Biochemist: The target is the HK97-gp10 family putative phage morphogenesis protein from Eubacteriales: MAKITFYGLESYEKKLRDLSANIEQIEGEAIYLAAKEVADEVKAGIHWLNAGSLSGKETPEETERREKQRQGLLESFGISPMEEENGFKNVKLGFDGYNSVRTPKYPNGQPNVMVARIFNSGTSFSSKQPFFDNAIRLTRNKAKKIMKETIEGAIEEKMKE

The starting minibinder is: MTDDEFDRALREIRERDGPAGARRLYIKISPFPDDAVTAVYGPPASAEDDDDDPASDIKFDRI

The predicted pose of the binder on its target:
Amino acid sequence: MAKITFYGLESYEKKLRDLSANIEQIEGEAIYLAAKEVADEVKAGIHWLNAGSLSGKETPEETERREKQRQGLLESFGISPMEEENGFKNVKLGFDGYNSVRTPKYPNGQPNVMVARIFNSGTSFSSKQPFFDNAIRLTRNKAKKIMKETIEGAIEEKMKE
Amino acid sequence: MTDDEFDRALREIRERDGPAGARRLYIKISPFPDDAVTAVYGPPASAEDDDDDPASDIKFDRI
């Protein structure tokens, strides 16, 4: 159970109905504020991708390809519509579409989500660049605090009415 | 990374996680439960349903 307390709400049926109607709006606001913090960190991580490559001597073509892949991630990174699961709202941050690296096997470009997966997790033959996992690690506590304080503050303000 | 190496990377992930799991990567943000900011990737957790996680069909608006 969330640490948002409704103890003062049990005695006020009208306030409970009004608060219930407002909870979805309050949740949404809190979620978007938290999502901004996380998204900013993901974008910062994308900015640093490939900066420390130690693969040795890349050809100019390989370097250009990695930059096109990075740019595809930056251009496709975004936020999903708000969804509801088990009575609670959420959003997702992620990647869609295709980048500009066209090959015979990928004539419309490489899928950005798979490129992100490869960079973040690495492969058996390339080192990971865990930009996505790092963004979560760096922002999780702040995002949780923002959502908690936003929701608790709004509820407390409503109860003073 | 060459085209061949990237193609091997894609095949590696698809063999490991399946086509749906290979396309599954997002951060879920919700005030409830306590794991308010969670990475989701890899094979779907449900053994009963291997439908794609919406992440592969999710439209992401630019932030």
């Amino acid at each position: 159970m969330a640490k948002i307390t409704f103890y003062g709400l049990e005695s006020y049926e009208k306030k409970l109905r009004d608060l219930s109607a407002n909870i979805e709006q309050i949740e949404g606001e809190a979620i978007y504020l938290a999502a901004k913090e996380v998204a900013d960190e993901v974008k910062a991580g994308i900015h640093w991708l490939n900066a420390g490559s130690l693969s040795g001597k890349e050809t100019p073509e390989e370097t250009e390809r990695r930059e096109k892949q990075r740019q595809g991630l930056l251009e496709s990174f975004g936020i999903s519509p708000m969804e509801e699961e088990n009575g609670f709202k959420n959003v997702k941050l992620g990647f869609d579409g295709y980048n500009s690296v066209r090959t015979p096997k990928y004539p419309n470009g490489q899928p950005n989500v798979m490129v992100a997966r490869i960079f973040n997790s690495g492969t058996s033959f390339s080192s990971k660049q865990p930009f996505f996992d790092n963004a979560i690690r760096l922002t999780r506590n702040k995002a949780k605090k923002i959502m908690k304080e936003t929701i608790e503050g709004a509820i407390e303000e409503k109860m003073k009415e | 990374m060459t085209d061949d190496e990237f193609d091997r990377a894609l095949r590696e992930i698809r063999e490991r996680d399946g086509p749906a799991g290979a396309r599954r990567l997002y951060i879920k943000i919700s005030p409830f439960p306590d794991d308010a900011v969670t990475a989701v990737y890899g094979p779907p957790a449900s053994a009963e349903d291997d439908d794609d996680d919406p992440a592969s069909d999710i439209k992401f608006d630019r932030i």

Structural biologist: All structures and binding effects here are predicted, not measured.

Biochemist: Binder Leu10 touches target Tyr106, Met114 and Ile118, while Ile13 touches target Arg117 and Ile118. Is p.Leu10Ile/p.Ile13Phe an upgrade or a downgrade?

Structural biologist: Neither; a predicted sideways move, so the starting design remains our baseline. Ile10 keeps only Met114, while Phe13 adds target Ser121. Loss and gain may cancel.

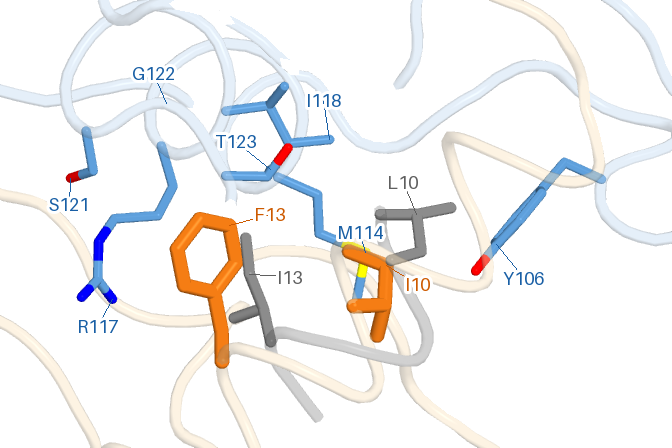
The p.Leu10Ile/p.Ile13Phe swaps, with old side chains gray, new ones orange, and target residues, including Met114 and Ile118, blue. The close-ups each come from a single predicted structure, whose polar contacts are dashed; the text counts only contacts that most of the models share.

Biochemist: Binder Arg23 grazes target Val113. Does p.Arg23Thr weaken or strengthen binding?

Structural biologist: Neither; predicted binding is steady. Threonine rests against target Met114, apparently too modest a contact to matter.

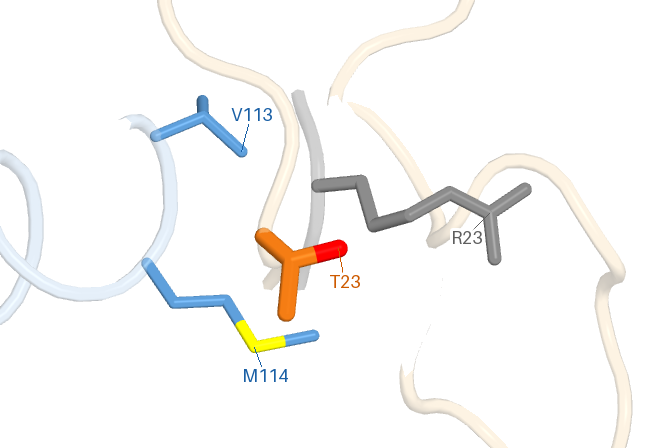
The p.Arg23Thr swap beside target Val113 and Met114.

Biochemist: Binder Phe6 meets target Gln110, Val115 and Ile118; Leu25 sits among target Phe95, Ala116, Arg117 and Phe132. Does p.Phe6Leu/p.Leu25Tyr improve recognition?

Structural biologist: No; modelled recognition is unaffected. Leu6 touches target Tyr106 and Gln110, while Tyr25 loses Phe95 but hydrogen-bonds to target Asn120, perhaps an even trade.

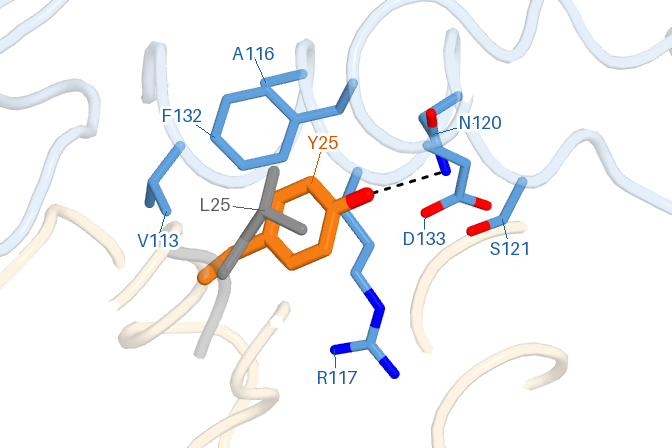
The p.Leu25Tyr swap near target Arg117, Asn120 and Phe132.

Biochemist: Binder Tyr26 lies against target Lys92, and Asp61 pairs backbones with target Ile79. What is the predicted binding consequence of p.Tyr26Phe/p.Asp61Arg?

Structural biologist: None. Both contacts persist, probably because the packing needs no hydroxyl and backbone pairing tolerates either charge.

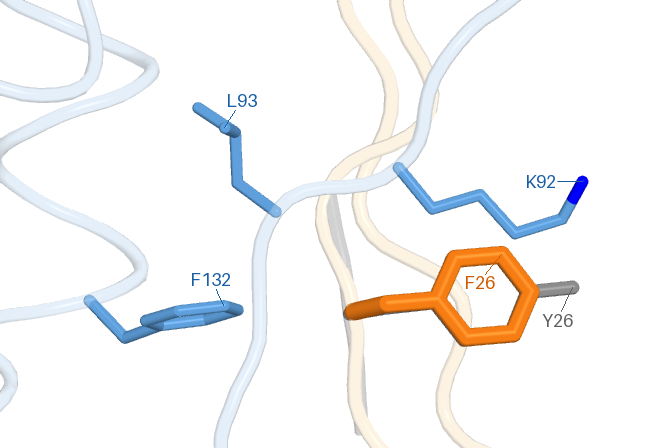
The p.Tyr26Phe swap beside target Lys92.

Biochemist: Binder Leu25 occupies that hydrophobic patch around target Phe95 and Phe132, and Asp61 bonds to target Ile79. Is p.Leu25Gly/p.Asp61Glu an upgrade or a downgrade?

Structural biologist: Neither, by prediction. Glycine gives up most of the packing, while Glu61 keeps the backbone bond. New hydrogen bonds from binder Arg24 and Tyr41 to target Arg117 and Asn120, respectively, might compensate.

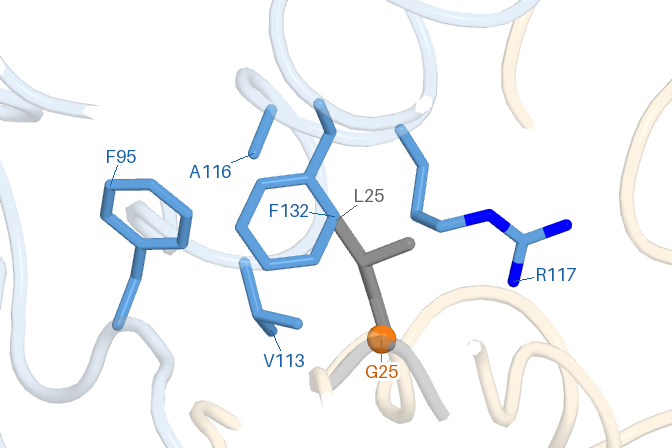
The p.Leu25Gly swap near target Phe95, Arg117 and Phe132.

Biochemist: Binder Met1 contacts target Arg65 and Ile118. Phe60 spans target Gly78 to Ser80 and Lys92 to Asp96. Does p.Met1Gln/p.Phe60Leu weaken or strengthen binding?

Structural biologist: Computed binding holds steady. Gln1 finds no lasting partner. Leu60 loses target Lys92, Leu93 and a backbone hydrogen bond to Asp96, but seems to cover enough of the surface.

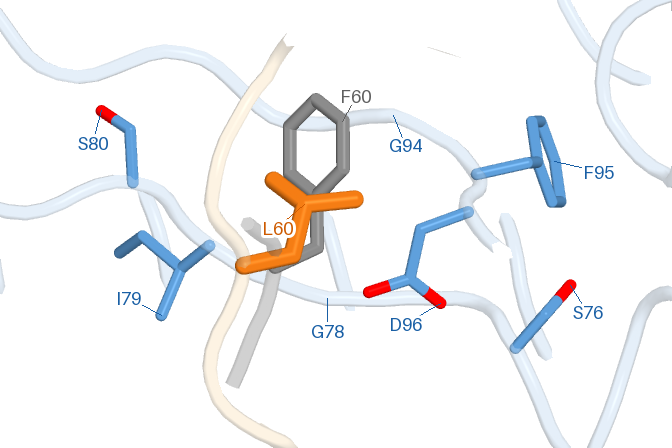
The p.Phe60Leu swap against target Ile79, Phe95 and Asp96.

Biochemist: Back to binder Leu25, beside target Phe95 and Phe132. Does p.Leu25Ala alone improve recognition?

Structural biologist: No; predicted recognition is unchanged. Alanine only brushes the patch, suggesting that leucine's bulk is dispensable.

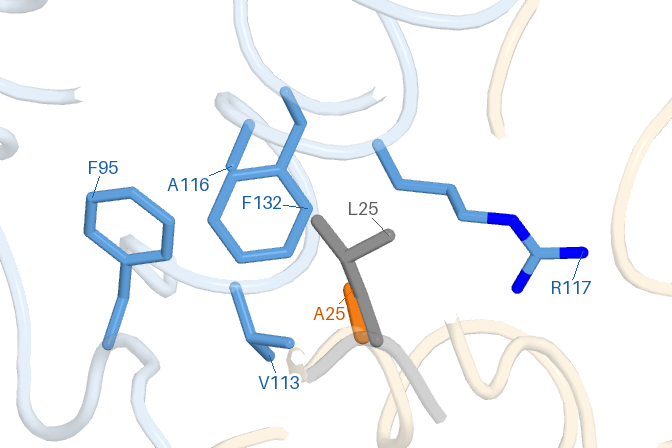
The p.Leu25Ala swap near target Phe95, Ala116 and Phe132.

Biochemist: Binder Tyr26 leans on target Lys92, and Phe60 covers the target strands around Ile79 and Phe95. A verdict on the predicted effect of p.Tyr26Ile/p.Phe60Pro?

Structural biologist: Decline. Ile26 still reaches Lys92, but Pro60 merely skims target Gly78 and Asp96. Proline restricts the backbone and loses packing that leucine preserves, making it the likelier cause, though neither swap is isolated.

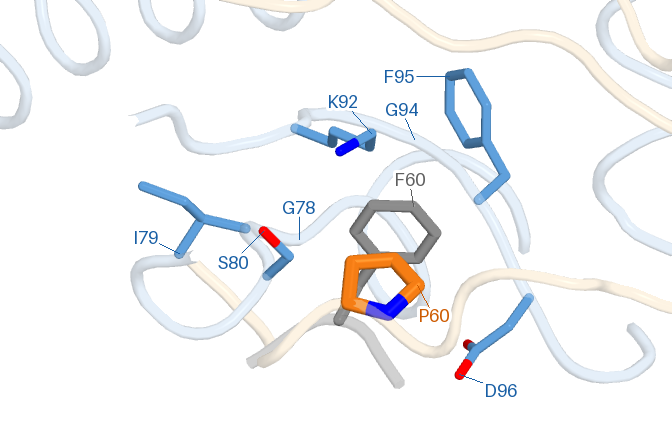
The p.Phe60Pro swap near target Gly78, Ile79 and Asp96.

Biochemist: Binder Phe32, in a loop, touches target Phe88 and Ile151. Is p.Phe32Tyr an upgrade or a downgrade?

Structural biologist: A sideways move in the predictions. Tyrosine loses Ile151 but keeps the aromatic contact with Phe88, which may suffice.

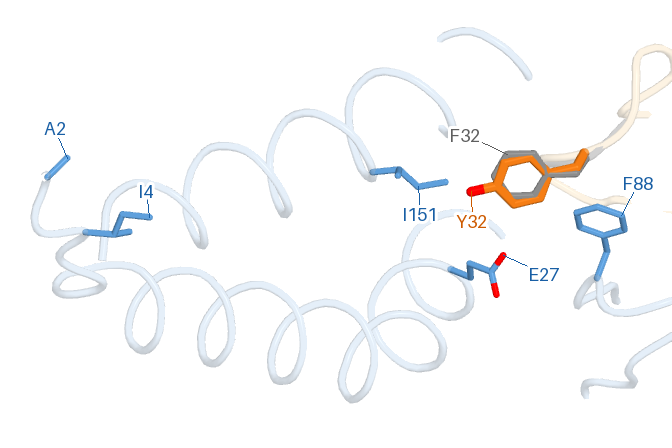
The p.Phe32Tyr swap near target Phe88 and Ile151.

Biochemist: Binder Ile13 touches target Arg117 and Ile118; Arg62 hydrogen-bonds to the target backbone at Leu74 and Glu75. Does p.Ile13Tyr/p.Arg62Phe weaken or strengthen binding?

Structural biologist: Neither; expected binding is steady. Phe62 forfeits those bonds, while Tyr13 bonds to the target backbone at Arg117 and Gly122, possibly balancing the loss.

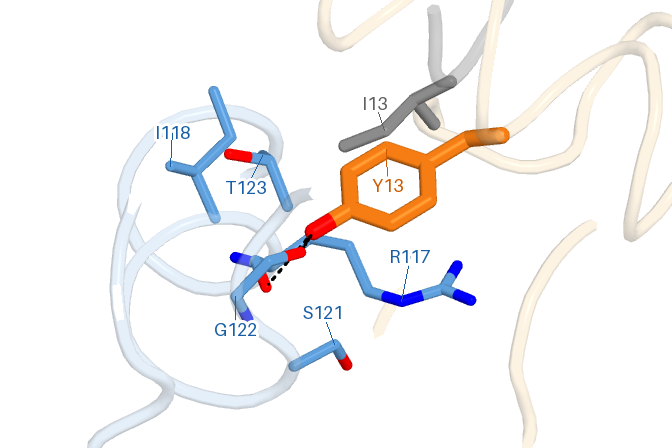
The p.Ile13Tyr swap beside target Arg117, Ser121 and Gly122.

Biochemist: The binder's terminal Ile63 touches target Ala39, Gly78 and Ile79, and its backbone bonds to target Lys43. Does p.Ile63Trp improve recognition?

Structural biologist: No; computed recognition is unaffected. Tryptophan adds target Ala35, Lys36 and Leu93 but loses Gly78 and the Lys43 bond, so its extra surface may only break even.

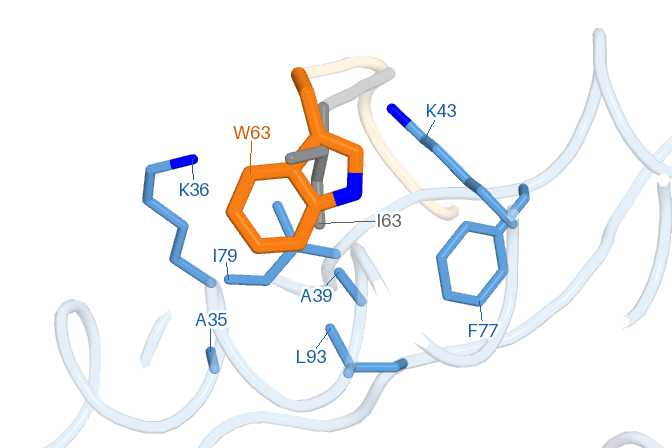
The p.Ile63Trp swap among target Ala35, Ala39 and Ile79.

Biochemist: Binder Leu10 nestles against target Tyr106, Met114 and Ile118, while Arg24 hardly reaches target Arg117. What effect is predicted for p.Leu10Lys/p.Arg24Glu?

Structural biologist: None, so the baseline is still the starting design. Lys10 hydrogen-bonds to Tyr106 but approaches target Lys105, whose like charge may offset that. Glu24 stays peripheral.

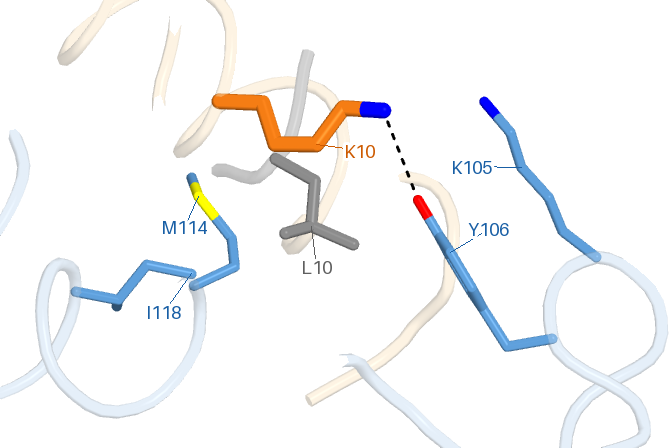
The p.Leu10Lys swap near target Lys105, Tyr106 and Met114.

Biochemist: Binder Leu10 has those same partners, and Tyr41, on the second strand, rests on target Arg117. Is p.Leu10Met/p.Tyr41Lys an upgrade or a downgrade?

Structural biologist: A predicted upgrade, and both swaps enter the baseline. Flexible, nonpolar Met10 keeps target Tyr106 and Met114, while Lys41 forms a salt bridge with target Asp133. Binder Ala22 also gains contacts with target Met114 and Arg117. The charge pairing plausibly helps, but neither swap can be credited alone.

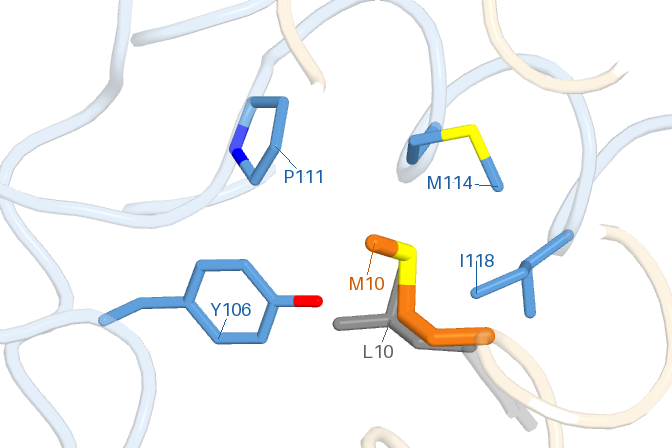
The p.Leu10Met swap beside target Tyr106 and Met114.

Biochemist: Binder Leu25 still adjoins target Phe95 and Phe132, and Ala36 touches target Lys144. Does p.Leu25Lys/p.Ala36Leu weaken or strengthen binding?

Structural biologist: It weakens predicted binding, so the baseline stands. Lys25 leaves its old partners for target Val113, Leu36 meets target Arg140, and binder Lys41 loses its salt bridge. Since glycine, alanine and tyrosine are tolerated at 25, charge near a hydrophobic patch is a likelier problem than lost packing, though Leu36 could contribute.

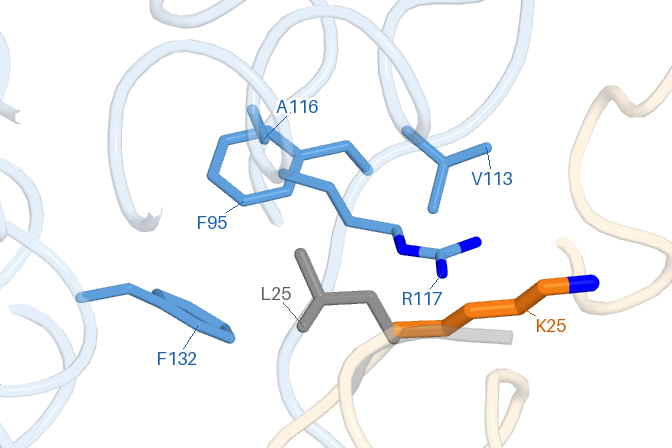
The p.Leu25Lys swap near target Phe95, Val113 and Phe132.

Biochemist: Binder Pro31, just past the first strand, contacts target Glu27, Ile31, Met147 and Ile151. Does p.Pro31Tyr improve recognition?

Structural biologist: Yes, predicted recognition improves, and the swap joins the baseline. Tyrosine lies along a target helix at Met147, Lys148 and Ile151. Its broad ring may suit those side chains' nonpolar surfaces. Removing proline may also let the loop resettle: binder Asp35 replaces Ala36 against target Lys144.

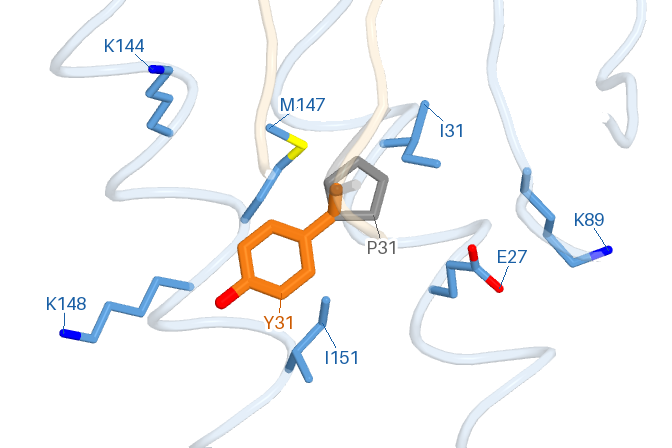
The p.Pro31Tyr swap beside target Met147, Lys148 and Ile151.

Biochemist: Binder Phe32 now touches target Glu27 and Phe88. A verdict on the predicted consequence of p.Phe32Met?

Structural biologist: Decline, so phenylalanine stays. Methionine keeps only Phe88. With tyrosine tolerated on the earlier baseline, this position seems to prefer an aromatic ring.

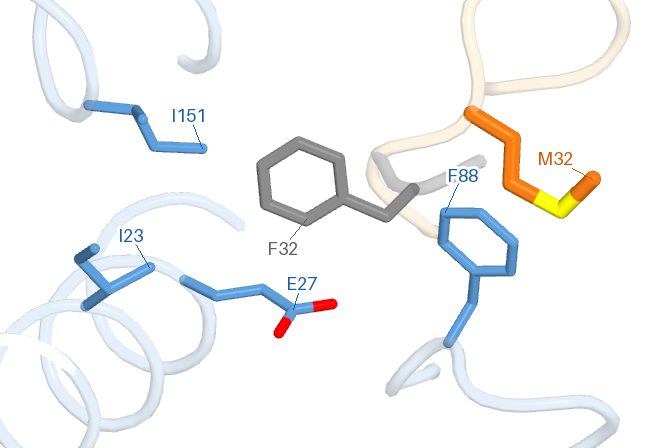
The p.Phe32Met swap near target Glu27 and Phe88.

Biochemist: Which variant is best overall?

Structural biologist: The one carrying p.Leu10Met/p.Pro31Tyr/p.Tyr41Lys, predicted to bind far better than the start, with a confidently modelled interface: MTDDEFDRAMREIRERDGPAGARRLYIKISYFPDDAVTAVKGPPASAEDDDDDPASDIKFDRI

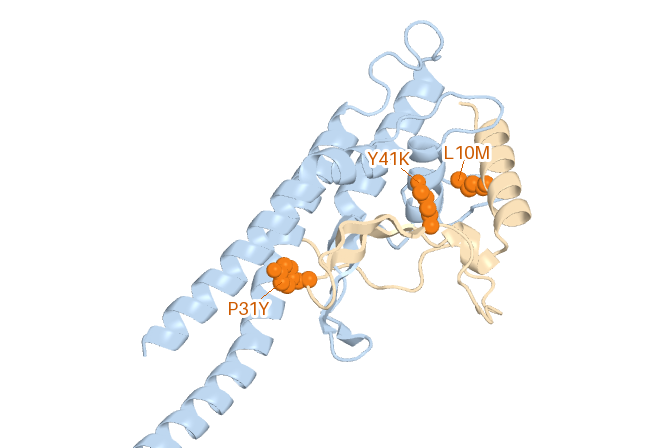
The final complex, with the target pale blue, the binder pale orange and side chains differing from the start as orange spheres.

Biochemist: What does this target want from a binder?

Structural biologist: The predictions favor a binder strand whose hydrophobic Ile27 and Ile29 pair backbones with target Leu93 and Val91. Salt bridges join binder Asp3, Asp17 and Lys28 to target Arg65, Arg117 and Glu85, respectively. No variant tests those positions, so their importance is inferred from contacts.

Among the swapped binder positions, the predictions favor tyrosine at 31, an aromatic at 32, methionine at 10 together with lysine at 41, and phenylalanine or leucine at 60. Positions 13, 25 and 61 tolerate varied side chains, and extra bulk alone often brings no computed gain. The predictions argue against methionine at 32 and, less certainly because the swaps come paired, against proline at 60 and lysine at 25.